Interviewer: The target is a DUF1376 domain-containing protein: MFFRRRRKYNGAVAELLPEFGFDLEDAGVMKTLDVLDIAWQQGYSKHEAALFVGYLVYSGMHKAGEGRAADVRERIRAVQRGWVEDGVVRAELAEQFETRMDGALGSESRLPSSSPDTG

The starting binder is a nanobody, numbered sequentially along its chain: EVQLQASGGGLVQAGGSLRLSCAASGRPISDFVAAWFRQAPGKEREFVTAISRSGRYASYTDSVKGRFTISRDNAKNTVYLEMNSLKPEDTAVYYCATYEAGKAPLSPYEEDYDYWGQGTQVTVSS

Computed backbone of the complex, before any changes:
């Protein structure tokens, strides 16, 4: 039961990645699964986990000097704004993602702590 | 302050269908994440489904997936629950509830919901 719920979570997150203009193949399957293990343990919703994956993919593109990195970052920020406003992402968590992206371009994948009231 | 009025309950045979409505007044329903909870006699109130402000995203408890559909019409200031393939175990008082977006992501926890309607009774006979 627990492992079945987690597989459903991973699949649901993967379905959201195209909102950022990339898919699971772009993100890397094994890398994405590792990130989703962390997101699951932090209690992120599927939308919150998708944002975390998105920011980490952006970070990799930026470190590699990919020309599309800035466009991907702006796409992720636009999607994040809409998801916070739509009520599927905690505003506090979105602010933590923004702070990490702005303060440490190319930063590693250190997760913000989730709130105890995560749904 | 928003006031919520749930309606559309009744008696229906197993396998039947009902559509519940939750009408908002005082504030636009579009300000809120909205949800349906239900409480069977002698049981705790349980989460059924929630819908995002735009209606683009919804979450369902496992026992109702594929049978129930939440929707919203923000222009009519109303949230709906379409219930199909009803079973006797769906018998309960159904409550609609809302909270401000950004607090939680489609919360299944009743303590996150700030505004509650009075319930509407659904009774499914075998």

All structures and binding effects here are computed rather than measured.

What would you expect the binder replacements R53G, S54N and P108E to do to binding strength?

Designer: Probably weaken it greatly, so the starting design remains the incumbent, the best so far. In the binder's CDR2 loop, Arg53 and Ser54 hydrogen-bond to target Asp86, and Arg53 also bonds to the target's Glu85 backbone. Pro108 in CDR3 makes no lasting contact. The variant cannot be placed reliably, possibly because that network is disturbed.

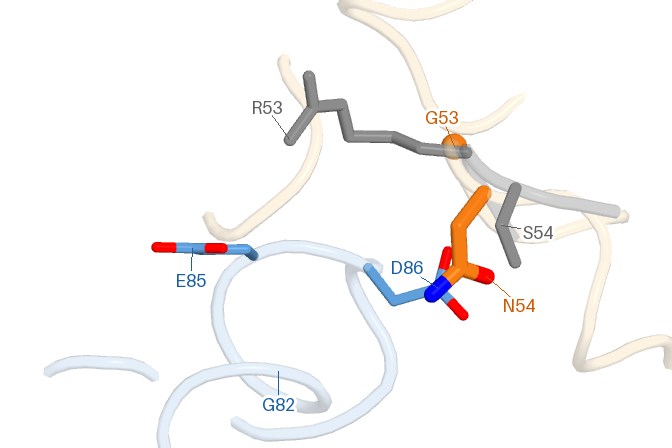
R53G and S54N are overlaid on the earlier pose near target Glu85 and Asp86, with old side chains gray, new ones orange and target residues blue. These views use one predicted model apiece and draw its polar contacts as dashes; some don't hold up in repeat predictions, and the text doesn't count them.

Interviewer: Rate R53N with L106H as positive, negative or null for affinity.

Designer: Strongly negative, most likely. Besides changing Arg53, this removes CDR3's Leu106, which rests against target Val88 and shares a backbone hydrogen bond with target Gly87. No dependable pose emerges; polar histidine may suit valine less well than leucine does.

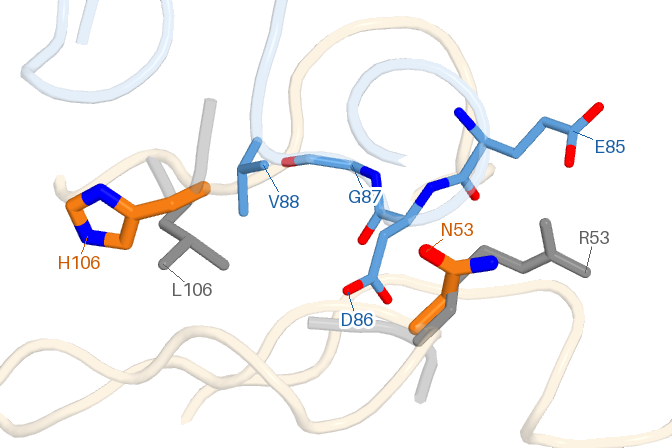
R53N and L106H are overlaid near target Asp86, Gly87 and Val88.

Interviewer: After S52L, S54Y and P105V, does the binder attach better?

Designer: No, it is predicted to attach far less well, with no clear placement. Both binder serines hydrogen-bond to target Asp86, and bulkier residues could crowd that carboxylate. Binder Pro105, nestled against target Ser45, Glu48, Val88 and Arg90, changes too, so the cause is uncertain.

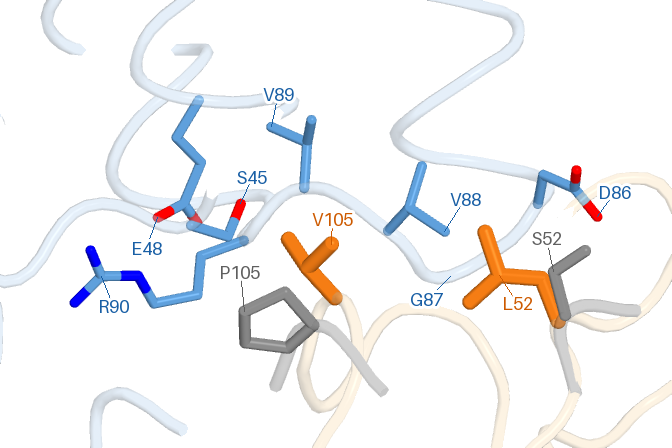
P105V and S52L are superimposed near target Ser45, Glu48 and Asp86.

Interviewer: How would A101Y with L106Q change engagement with the target?

Designer: It sharply weakens modelled engagement and leaves the pose uncertain. CDR3's Ala101 only grazes target Val84, Glu85 and Gly87. Tyrosine may not fit there, while glutamine puts a polar amide where binder Leu106 offers hydrocarbon.

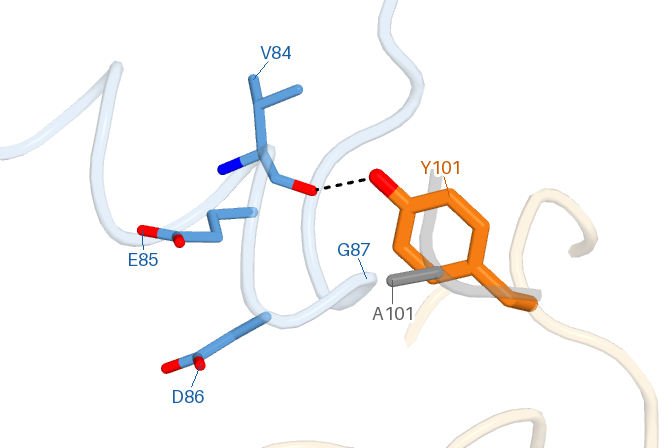
A101Y appears beside target Val84, Glu85 and Gly87.

Interviewer: What's the binding verdict on R53Y, G55N and R56D?

Designer: Unfavorable: much weaker predicted binding, without a reliable pose. Binder Arg56 forms a salt bridge with target Glu19, which aspartate could repel, and binder Gly55 brushes target Asp86. Losing both arginines plausibly leaves CDR2 poorly matched to this acidic surface.

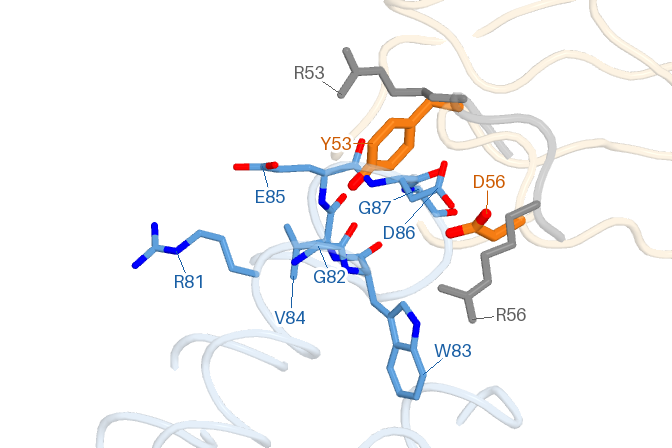
R53Y and R56D are overlaid near target Trp83, Glu85 and Asp86.

Interviewer: What would you expect from S52E, R53H and Y57A?

Designer: Probably far weaker binding. Binder Tyr57 lies against target His47 and Val88 and hydrogen-bonds to target Trp83; alanine lacks both its ring and its hydroxyl. The new glutamate may also repel target Asp86, although the variant's contacts are unresolved.

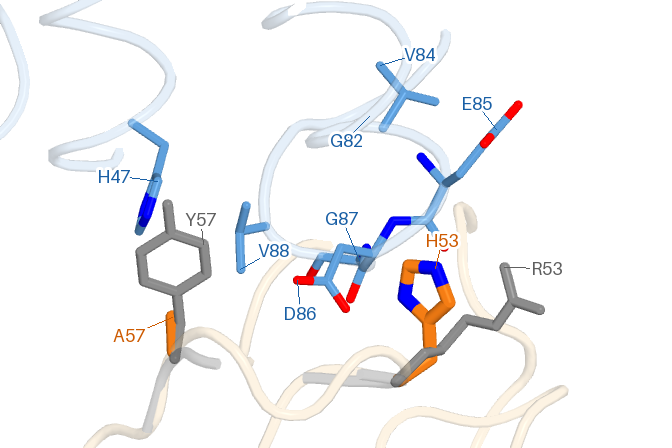
Y57A and R53H are superimposed near target His47, Asp86 and Val88.

Interviewer: How do you rate R56L with D112E for affinity?

Designer: Negative, most likely, though less severely than the previous variants. The salt bridge to target Glu19 disappears, and the leucine merely skims target Asp86. Binder position 112 has no stable contact before or after, so the lost charge pair is the likelier explanation.

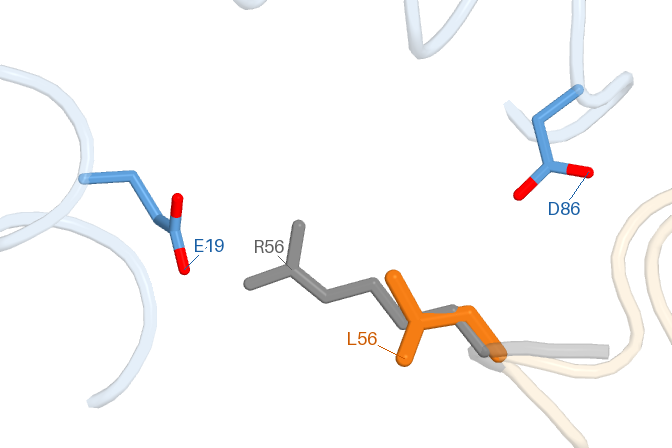
R56L appears with target Glu19 and Asp86.

Interviewer: Does the binder attach better after A104G, L106G and Y109R?

Designer: No, far less well in the prediction, with no settled pose. Binder Ala104 lightly touches target Gly87 and Arg90, while binder Tyr109 has no regular partner. The glycines could loosen CDR3, besides deleting the leucine that meets target Val88.

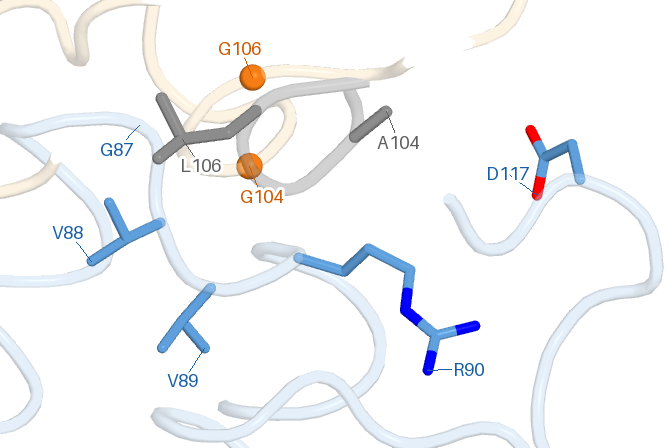
A104G and L106G are overlaid near target Gly87, Val88 and Arg90.

Interviewer: How would G55N, R56N and Y109L affect engagement?

Designer: They are expected to weaken it greatly, and placement becomes unreliable. Neutral asparagine cannot keep the salt bridge to target Glu19. Replacing binder Gly55 might also strain CDR2, since glycine permits unusual backbone angles.

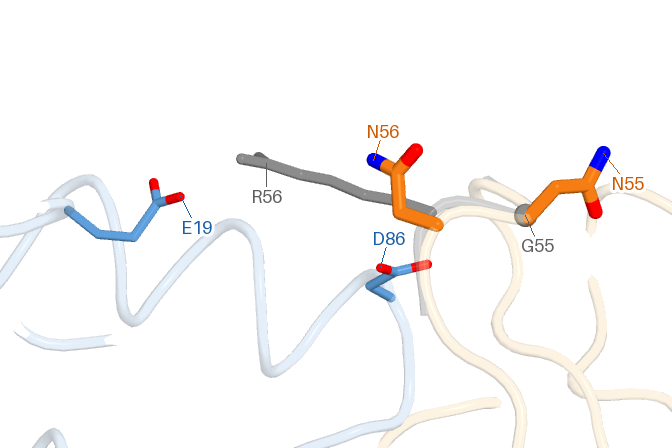
R56N and G55N are shown with target Glu19 and Asp86.

Interviewer: What's the verdict on A104G with D112N?

Designer: Unfavorable: much weaker computed binding and no trustworthy pose. Binder Ala104 hardly reaches the target and binder Asp112 makes no consistent contact, so the contacts don't explain this result.

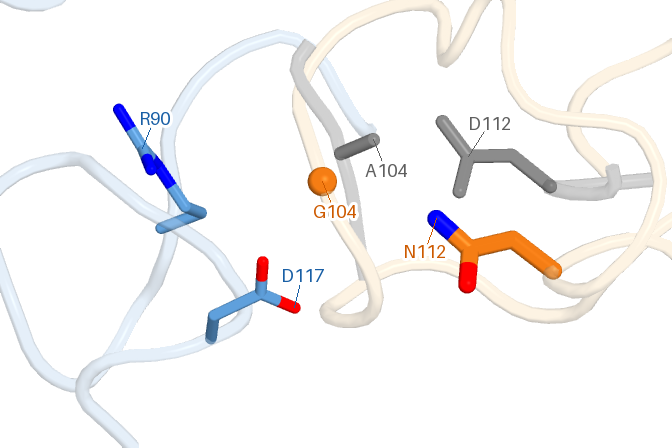
A104G and D112N are shown with target Arg90 and Asp117.

Interviewer: What should S52A, S54A and P108Y do to binding strength?

Designer: Probably reduce it severely, leaving no clear pose. Alanines are unlikely to crowd target Asp86, but they lack hydroxyls to bond with it. That suggests small size alone is insufficient, although the proline replacement could contribute.

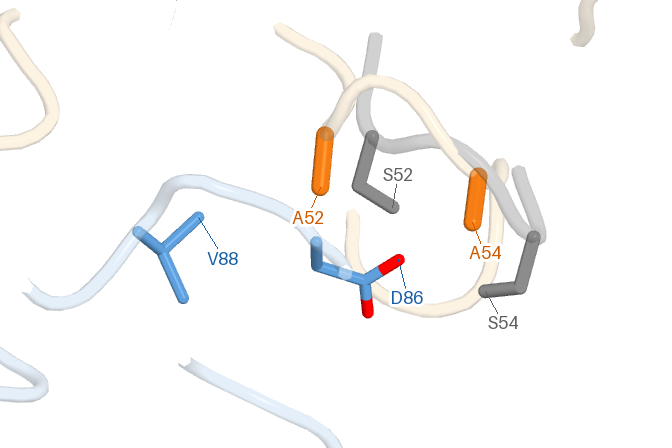
S52A and S54A appear near target Asp86 and Val88.

Interviewer: Rate S52H, S54M and L106V for affinity.

Designer: Very negative, most likely. The hydroxyls facing target Asp86 are lost again, and the shorter valine may not reach target Val88. Without a reliable placement, both explanations remain inferences.

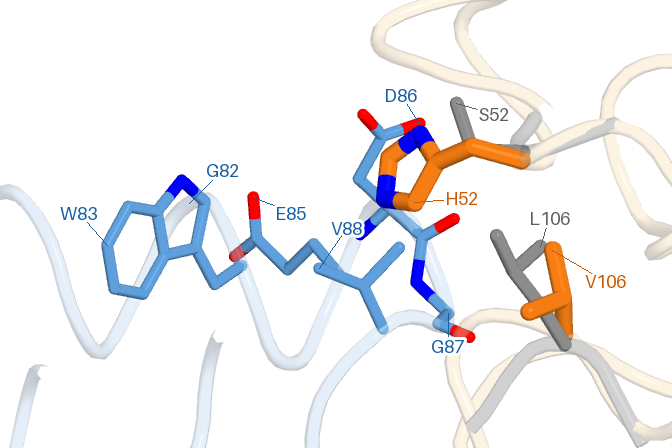
S52H and L106V are overlaid near target Asp86 and Val88.

Interviewer: With V33I, S54G and L106G, does it attach better?

Designer: No, predicted attachment is far poorer and the pose is unresolved. CDR1's Val33 sits against target Gly87, where isoleucine may be too large. The glycines also remove side chains that meet target Asp86 and Val88.

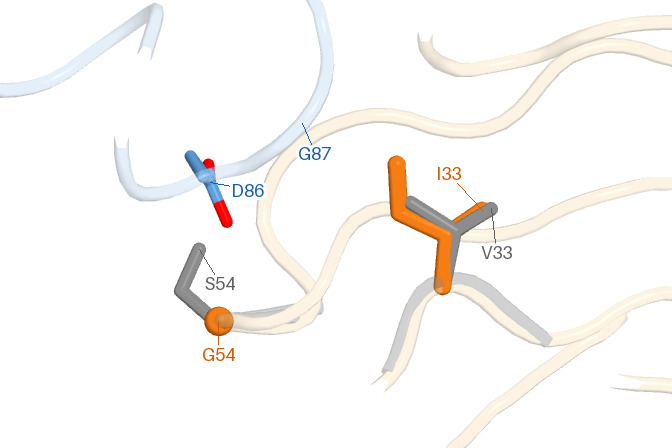
V33I and S54G are superimposed near target Asp86 and Gly87.

Interviewer: How would G102W with K103S change engagement?

Designer: It greatly weakens modelled engagement, with no convincing placement. Binder Gly102 hydrogen-bonds backbone to backbone with target Ala91, a close approach that tryptophan could obstruct. Binder Lys103 only brushes target Arg90.

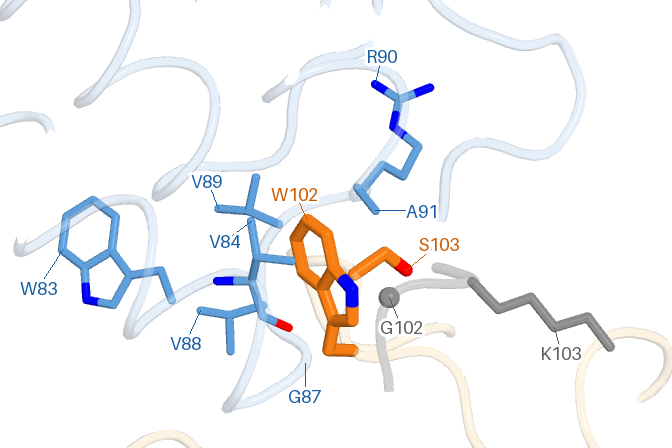
G102W and K103S are overlaid near target Arg90 and Ala91.

Interviewer: What's the binding verdict on Y57G with L106T?

Designer: Unfavorable: far weaker predicted binding, so the starting design is still the incumbent. Both original side chains lean on target Val88. The variant has no dependable pose, perhaps because glycine and threonine offer too little hydrophobic surface.

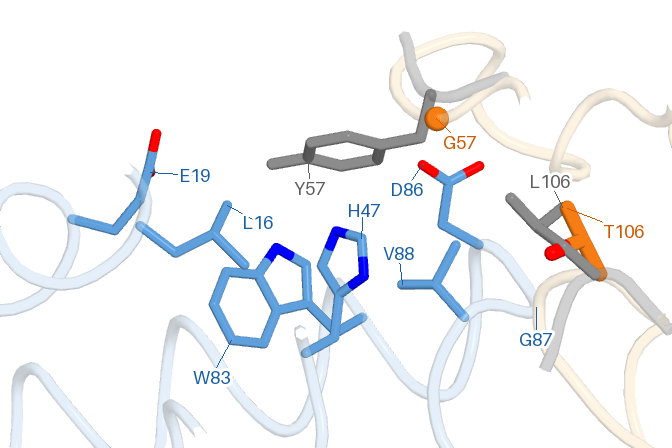
Y57G and L106T are superimposed near target His47, Trp83 and Val88.

Interviewer: What would you expect P105N with Y109V to do to binding?

Designer: Probably strengthen it, and this variant becomes the incumbent. Binder Asn105 keeps proline's packing against target Ser45 and Glu48, gives up that against Val88 and Arg90, and adds a hydrogen bond to Glu48. An amide can donate to a carboxylate, which proline cannot.

Elsewhere, binder Tyr99 gains a hydrogen bond to the target's Gly87 backbone, binder Leu106 loses its own, and binder Ala101 settles against target Glu85. Binder position 109 has no persistent contact either way. The asparagine is a plausible cause, but its effect isn't isolated.

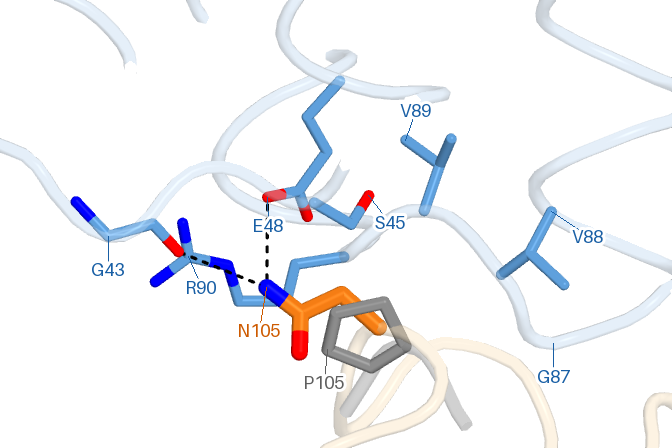
P105N appears among target Ser45, Glu48, Val88 and Arg90.

Interviewer: On that incumbent, rate A58T, A104S and V109D for affinity.

Designer: Positive, most likely, and all are kept. Binder Thr58 loses alanine's faint touch on target Lys46. Binder Ser104 skims target Gly87 through Arg90 just as alanine does, and binder Asp109 still has no steady partner. These contacts don't account for the gain.

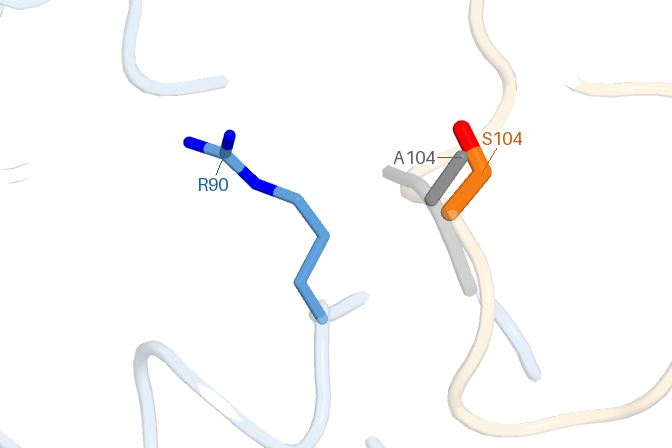
A104S is shown beside target Arg90.

Interviewer: Which design is best overall?

Designer: The one carrying A58T, A104S, P105N and Y109D relative to the start. It has a confidently modelled interface and is predicted to bind far better than the starting design: EVQLQASGGGLVQAGGSLRLSCAASGRPISDFVAAWFRQAPGKEREFVTAISRSGRYTSYTDSVKGRFTISRDNAKNTVYLEMNSLKPEDTAVYYCATYEAGKSNLSPDEEDYDYWGQGTQVTVSS

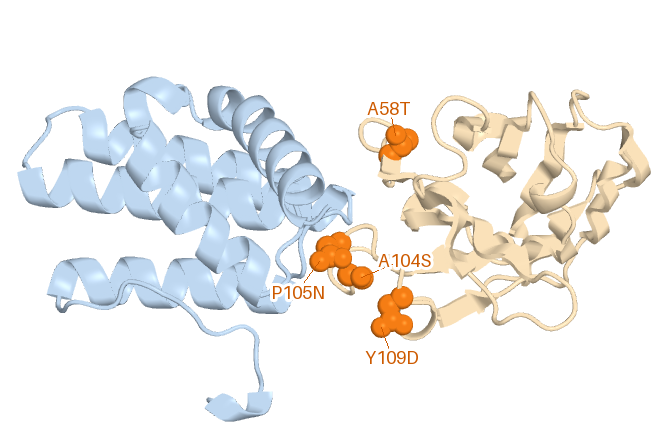
The final complex shows the target in pale blue and the binder in pale orange, with side chains that differ from the start as orange spheres.

Interviewer: What does this target want from a binder?

Designer: The predictions favor a grip centered on the target's Glu85 to Val88 stretch. In CDR2, that means small hydroxyl-bearing Ser52 and Ser54, together with Arg53, around target Asp86. It also means positive Arg56 opposite target Glu19, and aromatic Tyr57 against target His47, Trp83 and Val88. CDR1 contributes compact Val33 against target Gly87.

In CDR3, they favor Tyr99 bonding to the target's Gly87 backbone, small Ala101 and Gly102 beside target Glu85 and Ala91 respectively, a hydrogen-bond donor such as Asn105 for target Glu48, and hydrophobic Leu106 on target Val88. Polar residues are accommodated at the binder's peripheral positions 58, 104 and 109.

They disfavor variants that strip CDR2 of its hydroxyls, positive charges or aromatic ring, add bulk at binder positions 101 or 102, put glycine at 104, or make 106 smaller or polar. Because every variant combines replacements, these preferences for individual positions remain inferences.